# Reading an antibody interface on DUF5615

An arginine near the end of a helix is the landmark of this site: both chains of our starting antibody reach it, with a glutamate from one side and a tyrosine and a leucine from the other. It belongs to our target, a DUF5615 family PIN-like protein from Cytophagales.

Here is the target: MIVADESLNANFTHELRKLGYEIYAIQESDAGISDKEVIEISKRLGSILITEDKDFGEWIFSHHIKDLSVIFLRYEKKYFEKVLNALIDSLNQIDQEPDYQFITITKDKIRKRKL

And here is the starting Fv: VH: EVKLEESGGGLVQPGGSMKLSCAASGFAFEYFKMDWVRQSPEKGLEWVAEIKNAYQNLATNYAESVKGRFTISRDDSRSVVYLQMNNLKPEDTGIYYCTGIKFEYWGQGTTLTVSS VL: DIVLTQSPASLAVSLGQRATISCRASESVLKRKRNNLNWFQQKAGQPPKFLIYAASNLLSGVPARFSGSGSGTDFSLIIHPVEEDDTAVYFCQQDLRLPITFGGGTKLEIK

Backbone model:
């Protein structure tokens, strides 16, 4: 299962659902809740959290969150398809990885950091 | 607020049929797997069936004890999940719960009694 | 199938004391550092209520007097101090794989 943070472009949610991913979209169910609450939902559902909010990413590290895999997207909208493909690859790799990961995706790079 | 409401239970003779419904509201129902769980004094809580979403081809899975007799289905336009139960046996007697979002939300249950 | 065995079947505890409920899985429910074991509370005439996910994490709104522990095959639910509102049946559940299975339940009464 995936939790889509409210910051995530809804087109990513749409494309991932078409591929069969089950997604809890915060904007659909719990719009306006705090970052702490989003993290709690994500842990509870045993999910991967996807966000575009850099302040959220900084919050995760400053609070030492280590029991949740997170994918942070940083991109310009013209690179949507390239970032979508990288996102799908990262989701598949997290499924094979025993450790929780923080993954940053840009148009050019995928950076991984063990949590 | 997430709500699940089961209906359609009642008294039925062995070998009979019954169809349960569960009306869902307060969440994006069409994107979530739904489950039926039943409860009896003899067997406690027993998972019965699941149905996945349309992008997962409405894939279903059943407990061995109900395979071939029960059919789970859904109508996403009405936000309803169904359980068609055929060839009912006394051991199918219990309270039937509709549950969703990884068992976080449960309805109040509907009671099925299979007795002569 | 993963069989969950709870003990005791019933338990009577005085107000303010400790209640300990055990759940043992027939095989490990640990996968990718997550213990796929949950706890539910069911009061008379109500559906099950989700209390604890992944062995030890309380859901929002669950009182801090509830705690969960264990890993792999052996798990415990602890209620301390026990209050009158805690009269219920408690179930463990594994969500690692199908079929989803539940423990047989532990009835907690306040004496």
């Amino acid at each position: 299962m995936i939790v889509a943070d409210e910051s995530l472009n809804a087109n990513f949610t749409h494309e991932l659902r078409k591929l069969g991913y089950e997604i809890y979209a915060i904007q659909e169910s719990d719009a306006g809740i705090s970052d702490k609450e989003v993290i709690e939902i994500s842990k509870r559902l045993g999910s991967i959290l996807i966000t575009e909010d850099k302040d959220f990413g900084e919050w995760i590290f400053s609070h030492h969150i280590k029991d949740l895999s997170v994918i942070f997207l940083r991109y310009e909208k013209k690179y949507f398809e390239k970032v979508l493909n990288a996102l799908i690859d990262s989701l598949n790799q997290i499924d094979q990885e025993p450790d929780y990961q923080f993954i940053t995706i840009t148009k050019d790079k995928i950076r991984k950091r063990k949590l | 607020e997430v709500k699940l409401e089961e209906s359609g239970g009642g008294l039925v003779q062995p070998g009979g049929s019954m169809k349960l419904s569960c009306a869902a509201s307060g969440f994006a129902f069409e994107y979530f797997k739904m489950d039926w769980v039943r409860q009896s004094p003899e067997k406690g809580l027993e998972w019965v069936a699941e149905i996945k979403n349309a992008y997962q081809n409405l894939a279903t899975n059943y407990a061995e004890s109900v395979k071939g007799r029960f059919t789970i289905s859904r109508d996403d336009s009405r936000s309803v999940v169904y359980l068609q139960m055929n060839n009912l046996k006394p051991e199918d007697t219990g309270i039937y719960y509709c549950t969703g979002i990884k068992f976080e939300y449960w309805g109040q249950g509907t009671t099925l009694t299979v007795s002569s | 199938d993963i069989v969950l065995t709870q003990s005791p079947a019933s338990l009577a505890v005085s107000l303010g004391q400790r209640a300990t409920i055990s759940c043992r899985a027939s095989e490990s429910v640990l996968k990718r550092k997550r213990n796929n074991l949950n706890w539910f509370q069911q009061k008379a005439g109500q559906p099950p209520k989700f209390l604890i996910y992944a062995a030890s994490n309380l859901l929002s709104g669950v009182p801090a007097r509830f705690s969960g522990s264990g890993s792999g095959t052996d798990f415990s639910l602890i209620i301390h101090p026990v209050e009158e509102d805690d009269t219920a049946v408690y179930f463990c559940q594994q969500d690692l794989r199908l079929p989803i299975t539940f423990g047989g339940g532990t009835k907690l009464e306040i004496k």

Every structure and every effect on binding you will meet is a computational prediction, not a measurement. Numbering runs sequentially along each chain, so our landmark is Arg44. Antibody residues carry the label VH or VL, and unlabelled ones are the target's. We compare each variant with the running best, initially the starting Fv.

## 1. VH Gln56 to His

Scored against the target, this variant shows a large loss in predicted affinity. The glutamine, in CDR-H2, rests against the target's Gly20 and hydrogen bonds to its backbone. With histidine, no reliable complex emerges. Perhaps a stiff ring cannot follow that loop as a flexible amide can.

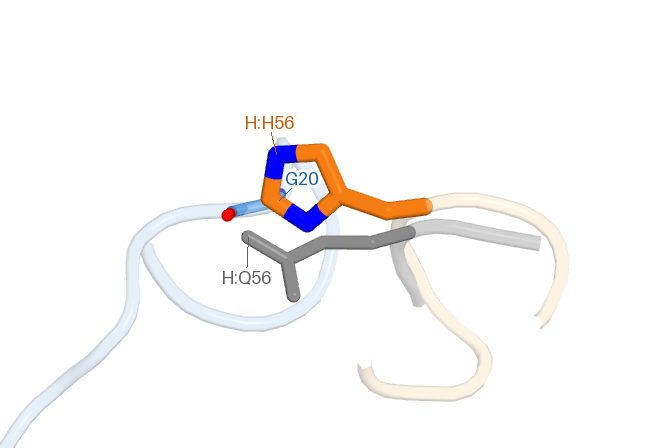
VH Gln56 to His beside Gly20, with the old side chain gray, the new one orange and target residues blue. Each close-up shows one of several predicted models, with close polar atoms joined by dashes; the text counts only contacts that most of the models share.

## 2. VL Tyr53 to Glu

This variant is predicted to engage the target far less strongly than the running best. The framework tyrosine lies against the target's Glu40, Lys43 and Arg44, and hydrogen bonds to Glu40. Glutamate leaves the binding pose uncertain. Two basic neighbours might seem inviting, but we give up a broad ring and probably put like charges together at Glu40.

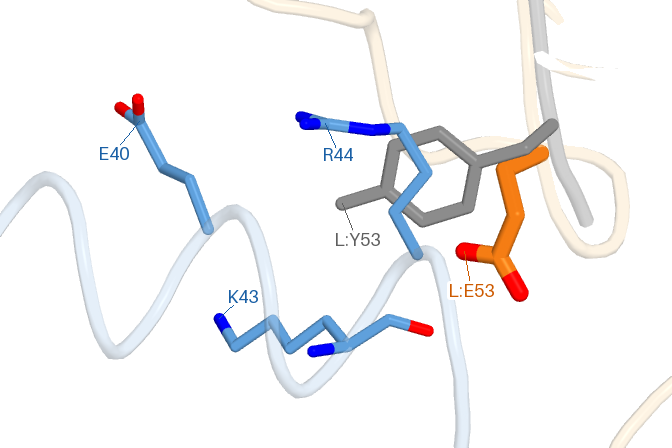
VL Tyr53 to Glu, with the target's Glu40, Lys43 and Arg44.

## 3. VH Phe27 to Tyr, VH Glu104 to Gln, VL Arg32 to Lys

Here is the call: predicted binding is up. VH Tyr27 brushes the target's Ser29, where phenylalanine had no lasting contact. VH Gln104 stays against Arg44, trading a salt bridge for a hydrogen bond. VL Lys32 keeps the arginine's salt bridge to Asp95 and adds a hydrogen bond to that residue's backbone. We cannot divide the credit, and all three changes enter the running best.

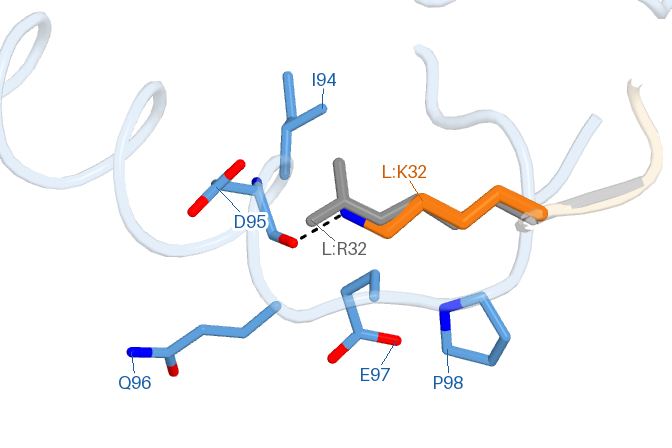
VL Arg32 to Lys, with the target's Ile94 through Pro98.

## 4. VL Lys32 to Phe

This change brings a loss in computed affinity. The ring settles against the target's Glu97 and Pro98, and VL Lys33 picks up Tyr100, but the salt bridge and hydrogen bond to Asp95 are gone. On this acidic stretch, charge pairing seems worth more than extra packing.

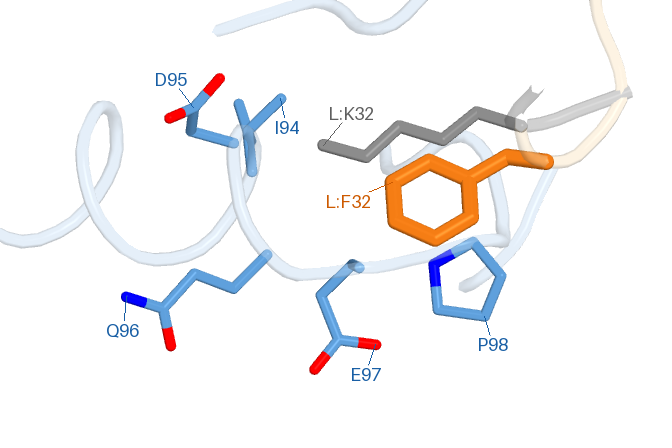
VL Lys32 to Phe, with the target's Ile94 through Pro98.

## 5. VH Tyr31 to Met

The methionine variant is expected to bind much less strongly than the running best. Tyrosine in CDR-H1 leans on the target's Arg17, and without it we get no dependable pose. Aromatic rings pair well with arginine's flat, charged end, which may be what methionine cannot supply.

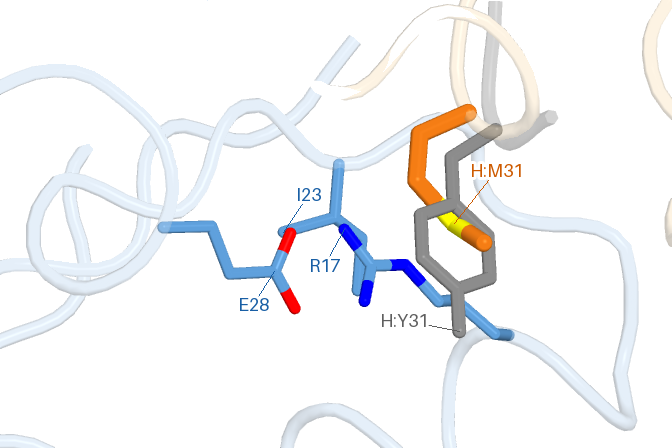
VH Tyr31 to Met, overlaid on the earlier design's pose, with the target's Arg17, Ile23 and Glu28.

## 6. VL Tyr53 to Gln

The call here is that modelled binding is sharply down, again without a trustworthy pose. Glutamine is neutral and could in principle keep the hydrogen bond to Glu40, so charge repulsion cannot explain both variants at this position. What both lack is the ring against Lys43 and Arg44, and that is the likelier cause.

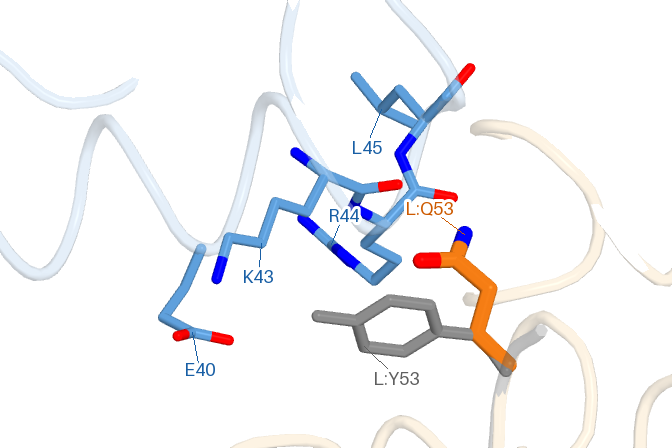
VL Tyr53 to Gln, overlaid on the earlier design's pose, with the target's Glu40, Lys43, Arg44 and Leu45.

## 7. VH Lys102 to Trp

Against the target, this variant shows a gain in predicted affinity. The CDR-H3 lysine touches Met1 and Leu45 and hydrogen bonds to the Leu45 backbone. Tryptophan gives up that bond but covers both residues and reaches Glu22, while its own backbone bonds to Arg44. A large ring plausibly suits this greasy patch.

The neighbours shift too. VH Ala28 and VH Tyr31 meet Glu28, and the VH Ala28 backbone bonds to Ser29. Meanwhile VH Phe32 lets go of Glu22 and Ile23, and VH Lys33 loses its backbone bond to Glu22. We carry the tryptophan forward.

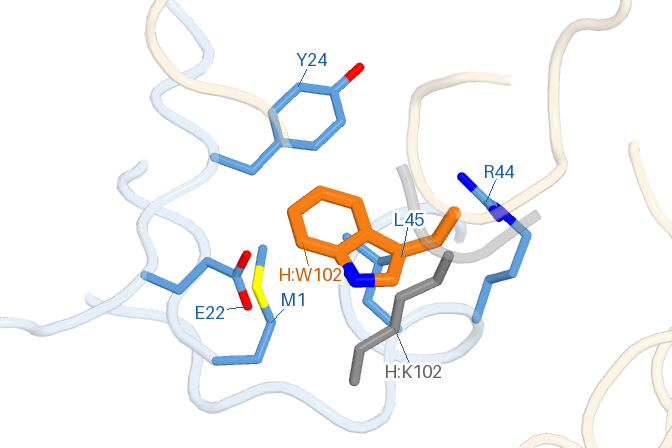
VH Lys102 to Trp, with the target's Met1, Glu22, Tyr24, Arg44 and Leu45.

## 8. VH Tyr55 to Gln, VL Lys33 to Val, VL Arg34 to Tyr

Together these are predicted to hold the target far more weakly than the running best, and no convincing complex forms. In the running best, VH Tyr55 lies on Arg17 and Lys18, VL Lys33 pairs with Asp99, and VL Arg34 touches Gly46 and bonds to the backbone of Lys43 and Arg44. Helix ends expose carbonyls that welcome an arginine, but any of these changes could be responsible.

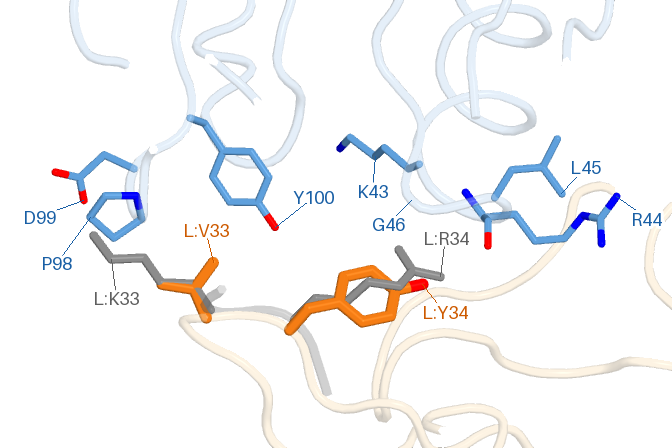
VL Arg34 to Tyr and VL Lys33 to Val, overlaid on the earlier design's pose, with the target's Lys43 through Gly46 and Pro98 through Tyr100.

## 9. VH Tyr31 to His, VH Tyr55 to His, VL Ser60 to His

The prediction is that binding is far down. Both VH histidines touch and hydrogen bond to Arg17, but the tyrosines' contacts with Glu28 and Lys18 disappear. VL Ser60 bonds to Glu40, whereas histidine only skims Glu37 and Glu40. VH Ala28 also loses Ser29. The new hydrogen bonds apparently do not repay these combined losses.

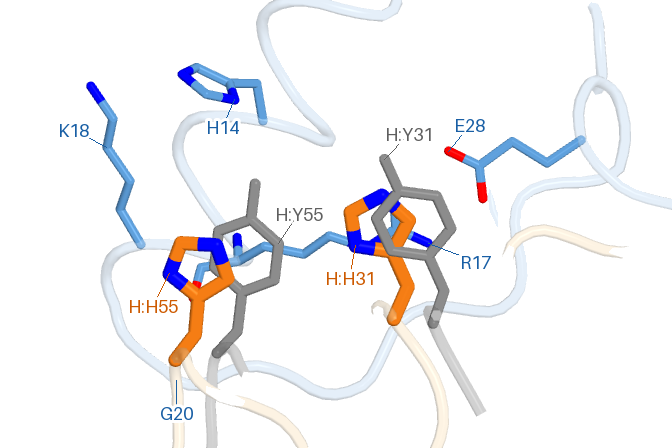
VH Tyr55 to His and VH Tyr31 to His, with the target's His14, Arg17, Lys18, Gly20 and Glu28.

## 10. VH Gln56 to Tyr, VH Gln104 to Tyr, VL Ser60 to Lys

This variant shows a large loss in computed affinity, with no settled pose. It replaces the glutamines lying against Glu22 and Arg44, and the serine bonded to Glu40. A ring at VH position 56 again accompanies a loss, although this time we cannot isolate it.

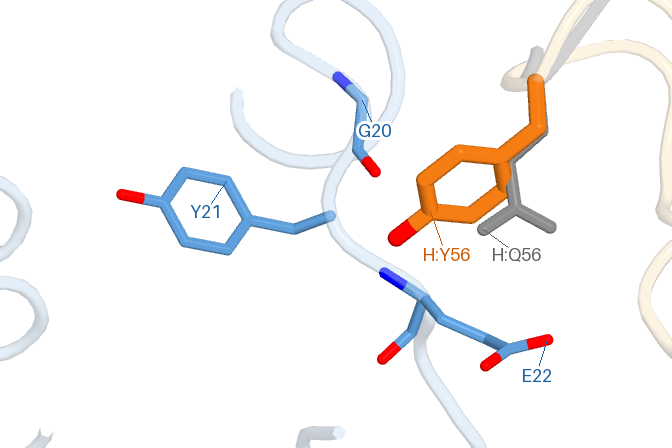
VH Gln56 to Tyr, overlaid on the earlier design's pose, with the target's Gly20, Tyr21 and Glu22.

## 11. VH Tyr31 to Pro, VH Ile101 to Asp, VL Lys33 to Leu

We expect much weaker engagement than with the running best, and the pose is unresolved. Proline removes the ring from Arg17 and Glu28, aspartate puts a charge where isoleucine meets Tyr24, and leucine cannot form the salt bridge to Asp99. Each is a plausible cost.

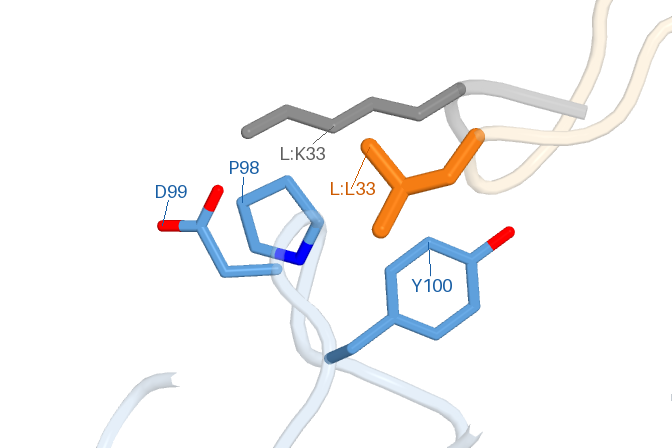
VL Lys33 to Leu, overlaid on the earlier design's pose, with the target's Pro98, Asp99 and Tyr100.

## 12. VH Tyr27 to Ser, VH Trp102 to Gly, VL Ser60 to Lys

For this trio, predicted binding is down. VH Ser27 bonds to the Glu28 backbone instead of grazing Ser29, and VL Lys60 exchanges the Glu40 hydrogen bonds for a salt bridge with Glu37. VH Gly102 keeps the backbone bond to Arg44 but uncovers Met1, Glu22 and Leu45. Elsewhere, VH Lys33 regains Glu22, while VH Ala28, VH Gln56 and VL Arg34 lose contacts. The missing tryptophan is a natural suspect, though it does not change alone.

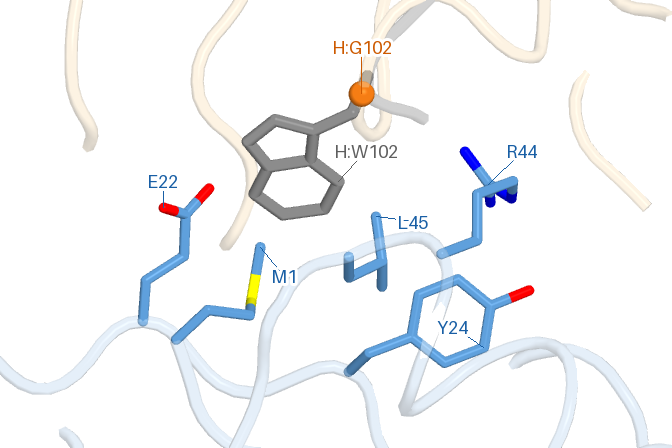
VH Trp102 to Gly, with the target's Met1, Glu22, Tyr24, Arg44 and Leu45.

## 13. VH Tyr27 to Phe, VH Phe32 to Trp

The pair gives a steep loss in modelled affinity. VH Phe27 loses the light touch on Ser29. VH Trp32 keeps Tyr24 and reaches Leu45, yet VH Ala28 leaves Glu28, VH Gln56 leaves Glu22, and VL Phe50 leaves Arg44. The bulkier ring may be nudging the interface out of place.

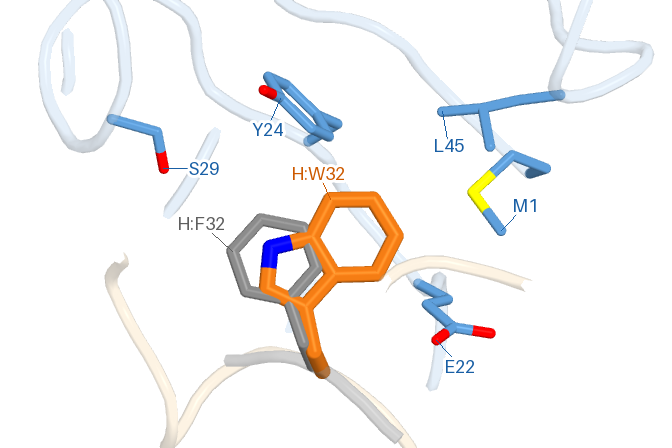
VH Phe32 to Trp, with the target's Met1, Glu22, Tyr24, Ser29 and Leu45.

## 14. VH Phe32 to Met, VL Leu58 to Val

This variant is predicted to engage the target more strongly than the running best. Methionine rests on Tyr24 as phenylalanine does, and valine, like leucine, only grazes Glu40. The visible addition is VL Leu59 against Glu40, so the contacts explain little. Both changes go forward.

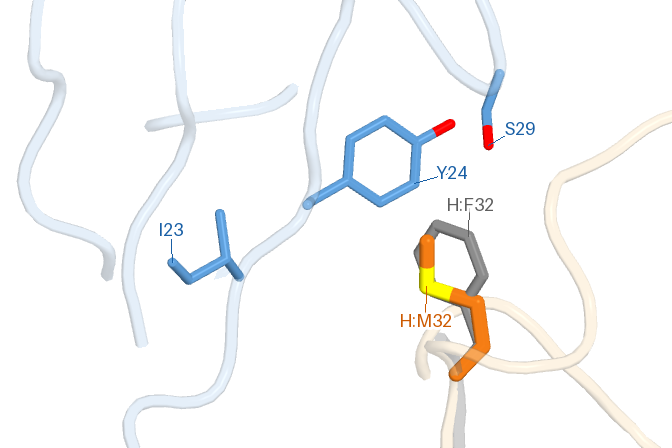
VH Phe32 to Met, with the target's Ile23, Tyr24 and Ser29.

## 15. VH Met32 to Trp, VH Ile101 to Met

Here is the call: computed binding is far down. VH Trp32 extends beyond Tyr24 to Met1 and Leu45, VH Met101 preserves isoleucine's contacts with Tyr24 and Arg44, and VH Gln104 gains a bond to Arg44. But VH Trp102 loses Glu22, and VH Ala28 loses Ser29. Two tryptophans may be competing for one patch, though VH Met101 could contribute.

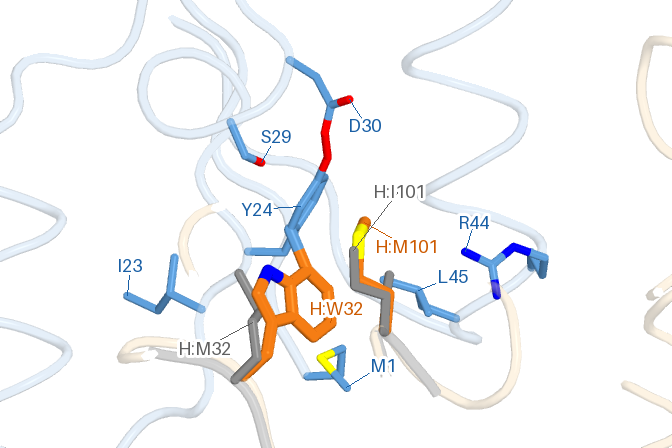
VH Met32 to Trp and VH Ile101 to Met, with the target's Met1, Ile23, Tyr24, Ser29, Asp30, Arg44 and Leu45.

## 16. VH Tyr31 to Gly, VH Gln104 to Glu, VL Lys32 to Arg

This variant shows a large loss in predicted affinity and yields no credible pose. Two changes restore the starting residues facing Arg44 and Asp95, while glycine strips the ring from Arg17 and Glu28. Given variant 5, we suspect the glycine most, without having separated it.

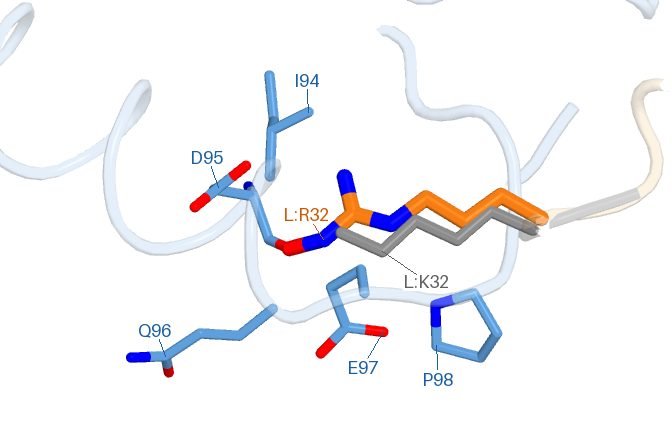
VL Lys32 to Arg, with the target's Ile94 through Pro98.

## What this target wants

Our overall best is variant 14, with a confidently modelled interface and far better predicted binding than the start. It carries VH Tyr27, Met32, Trp102 and Gln104, and VL Lys32 and Val58.

Here is its sequence: VH: EVKLEESGGGLVQPGGSMKLSCAASGYAFEYMKMDWVRQSPEKGLEWVAEIKNAYQNLATNYAESVKGRFTISRDDSRSVVYLQMNNLKPEDTGIYYCTGIWFQYWGQGTTLTVSS VL: DIVLTQSPASLAVSLGQRATISCRASESVLKKKRNNLNWFQQKAGQPPKFLIYAASNVLSGVPARFSGSGSGTDFSLIIHPVEEDDTAVYFCQQDLRLPITFGGGTKLEIK

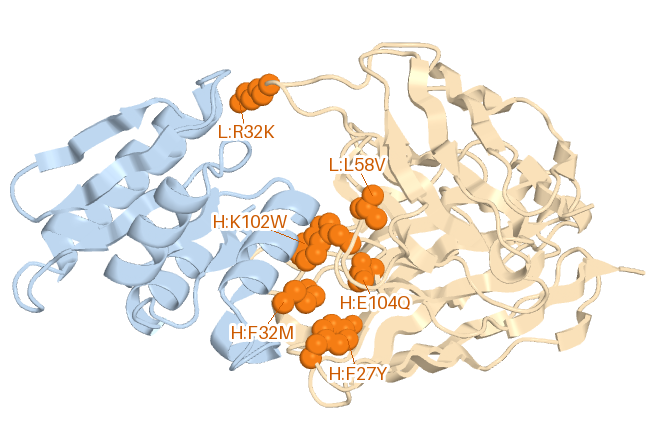
The final complex, with the target pale blue, the antibody pale orange and side chains that differ from the start as orange spheres.

The predictions favor broad rings against the target's basic residues: VH Tyr31 on Arg17, and VL Tyr53 on Lys43 and Arg44. They favor tryptophan at VH 102 over Met1 and Leu45, a positive charge at VL 32 for Asp95, and glutamine at VH 56. Each preference rests on a change made alone.

With less certainty, they favor moderately sized hydrophobic side chains at VH 32 and 101 against Tyr24. They also support keeping VH Tyr55 on Arg17 and Lys18, VH Gln104 and VL Arg34 at Arg44, VL Lys33 at Asp99, and VL Ser60 at Glu40.

What they advise against is trading the interface tyrosines for smaller side chains, putting a ring at VH 56, crowding VH 32 with tryptophan, and giving up the lysines that face the target's acidic tail.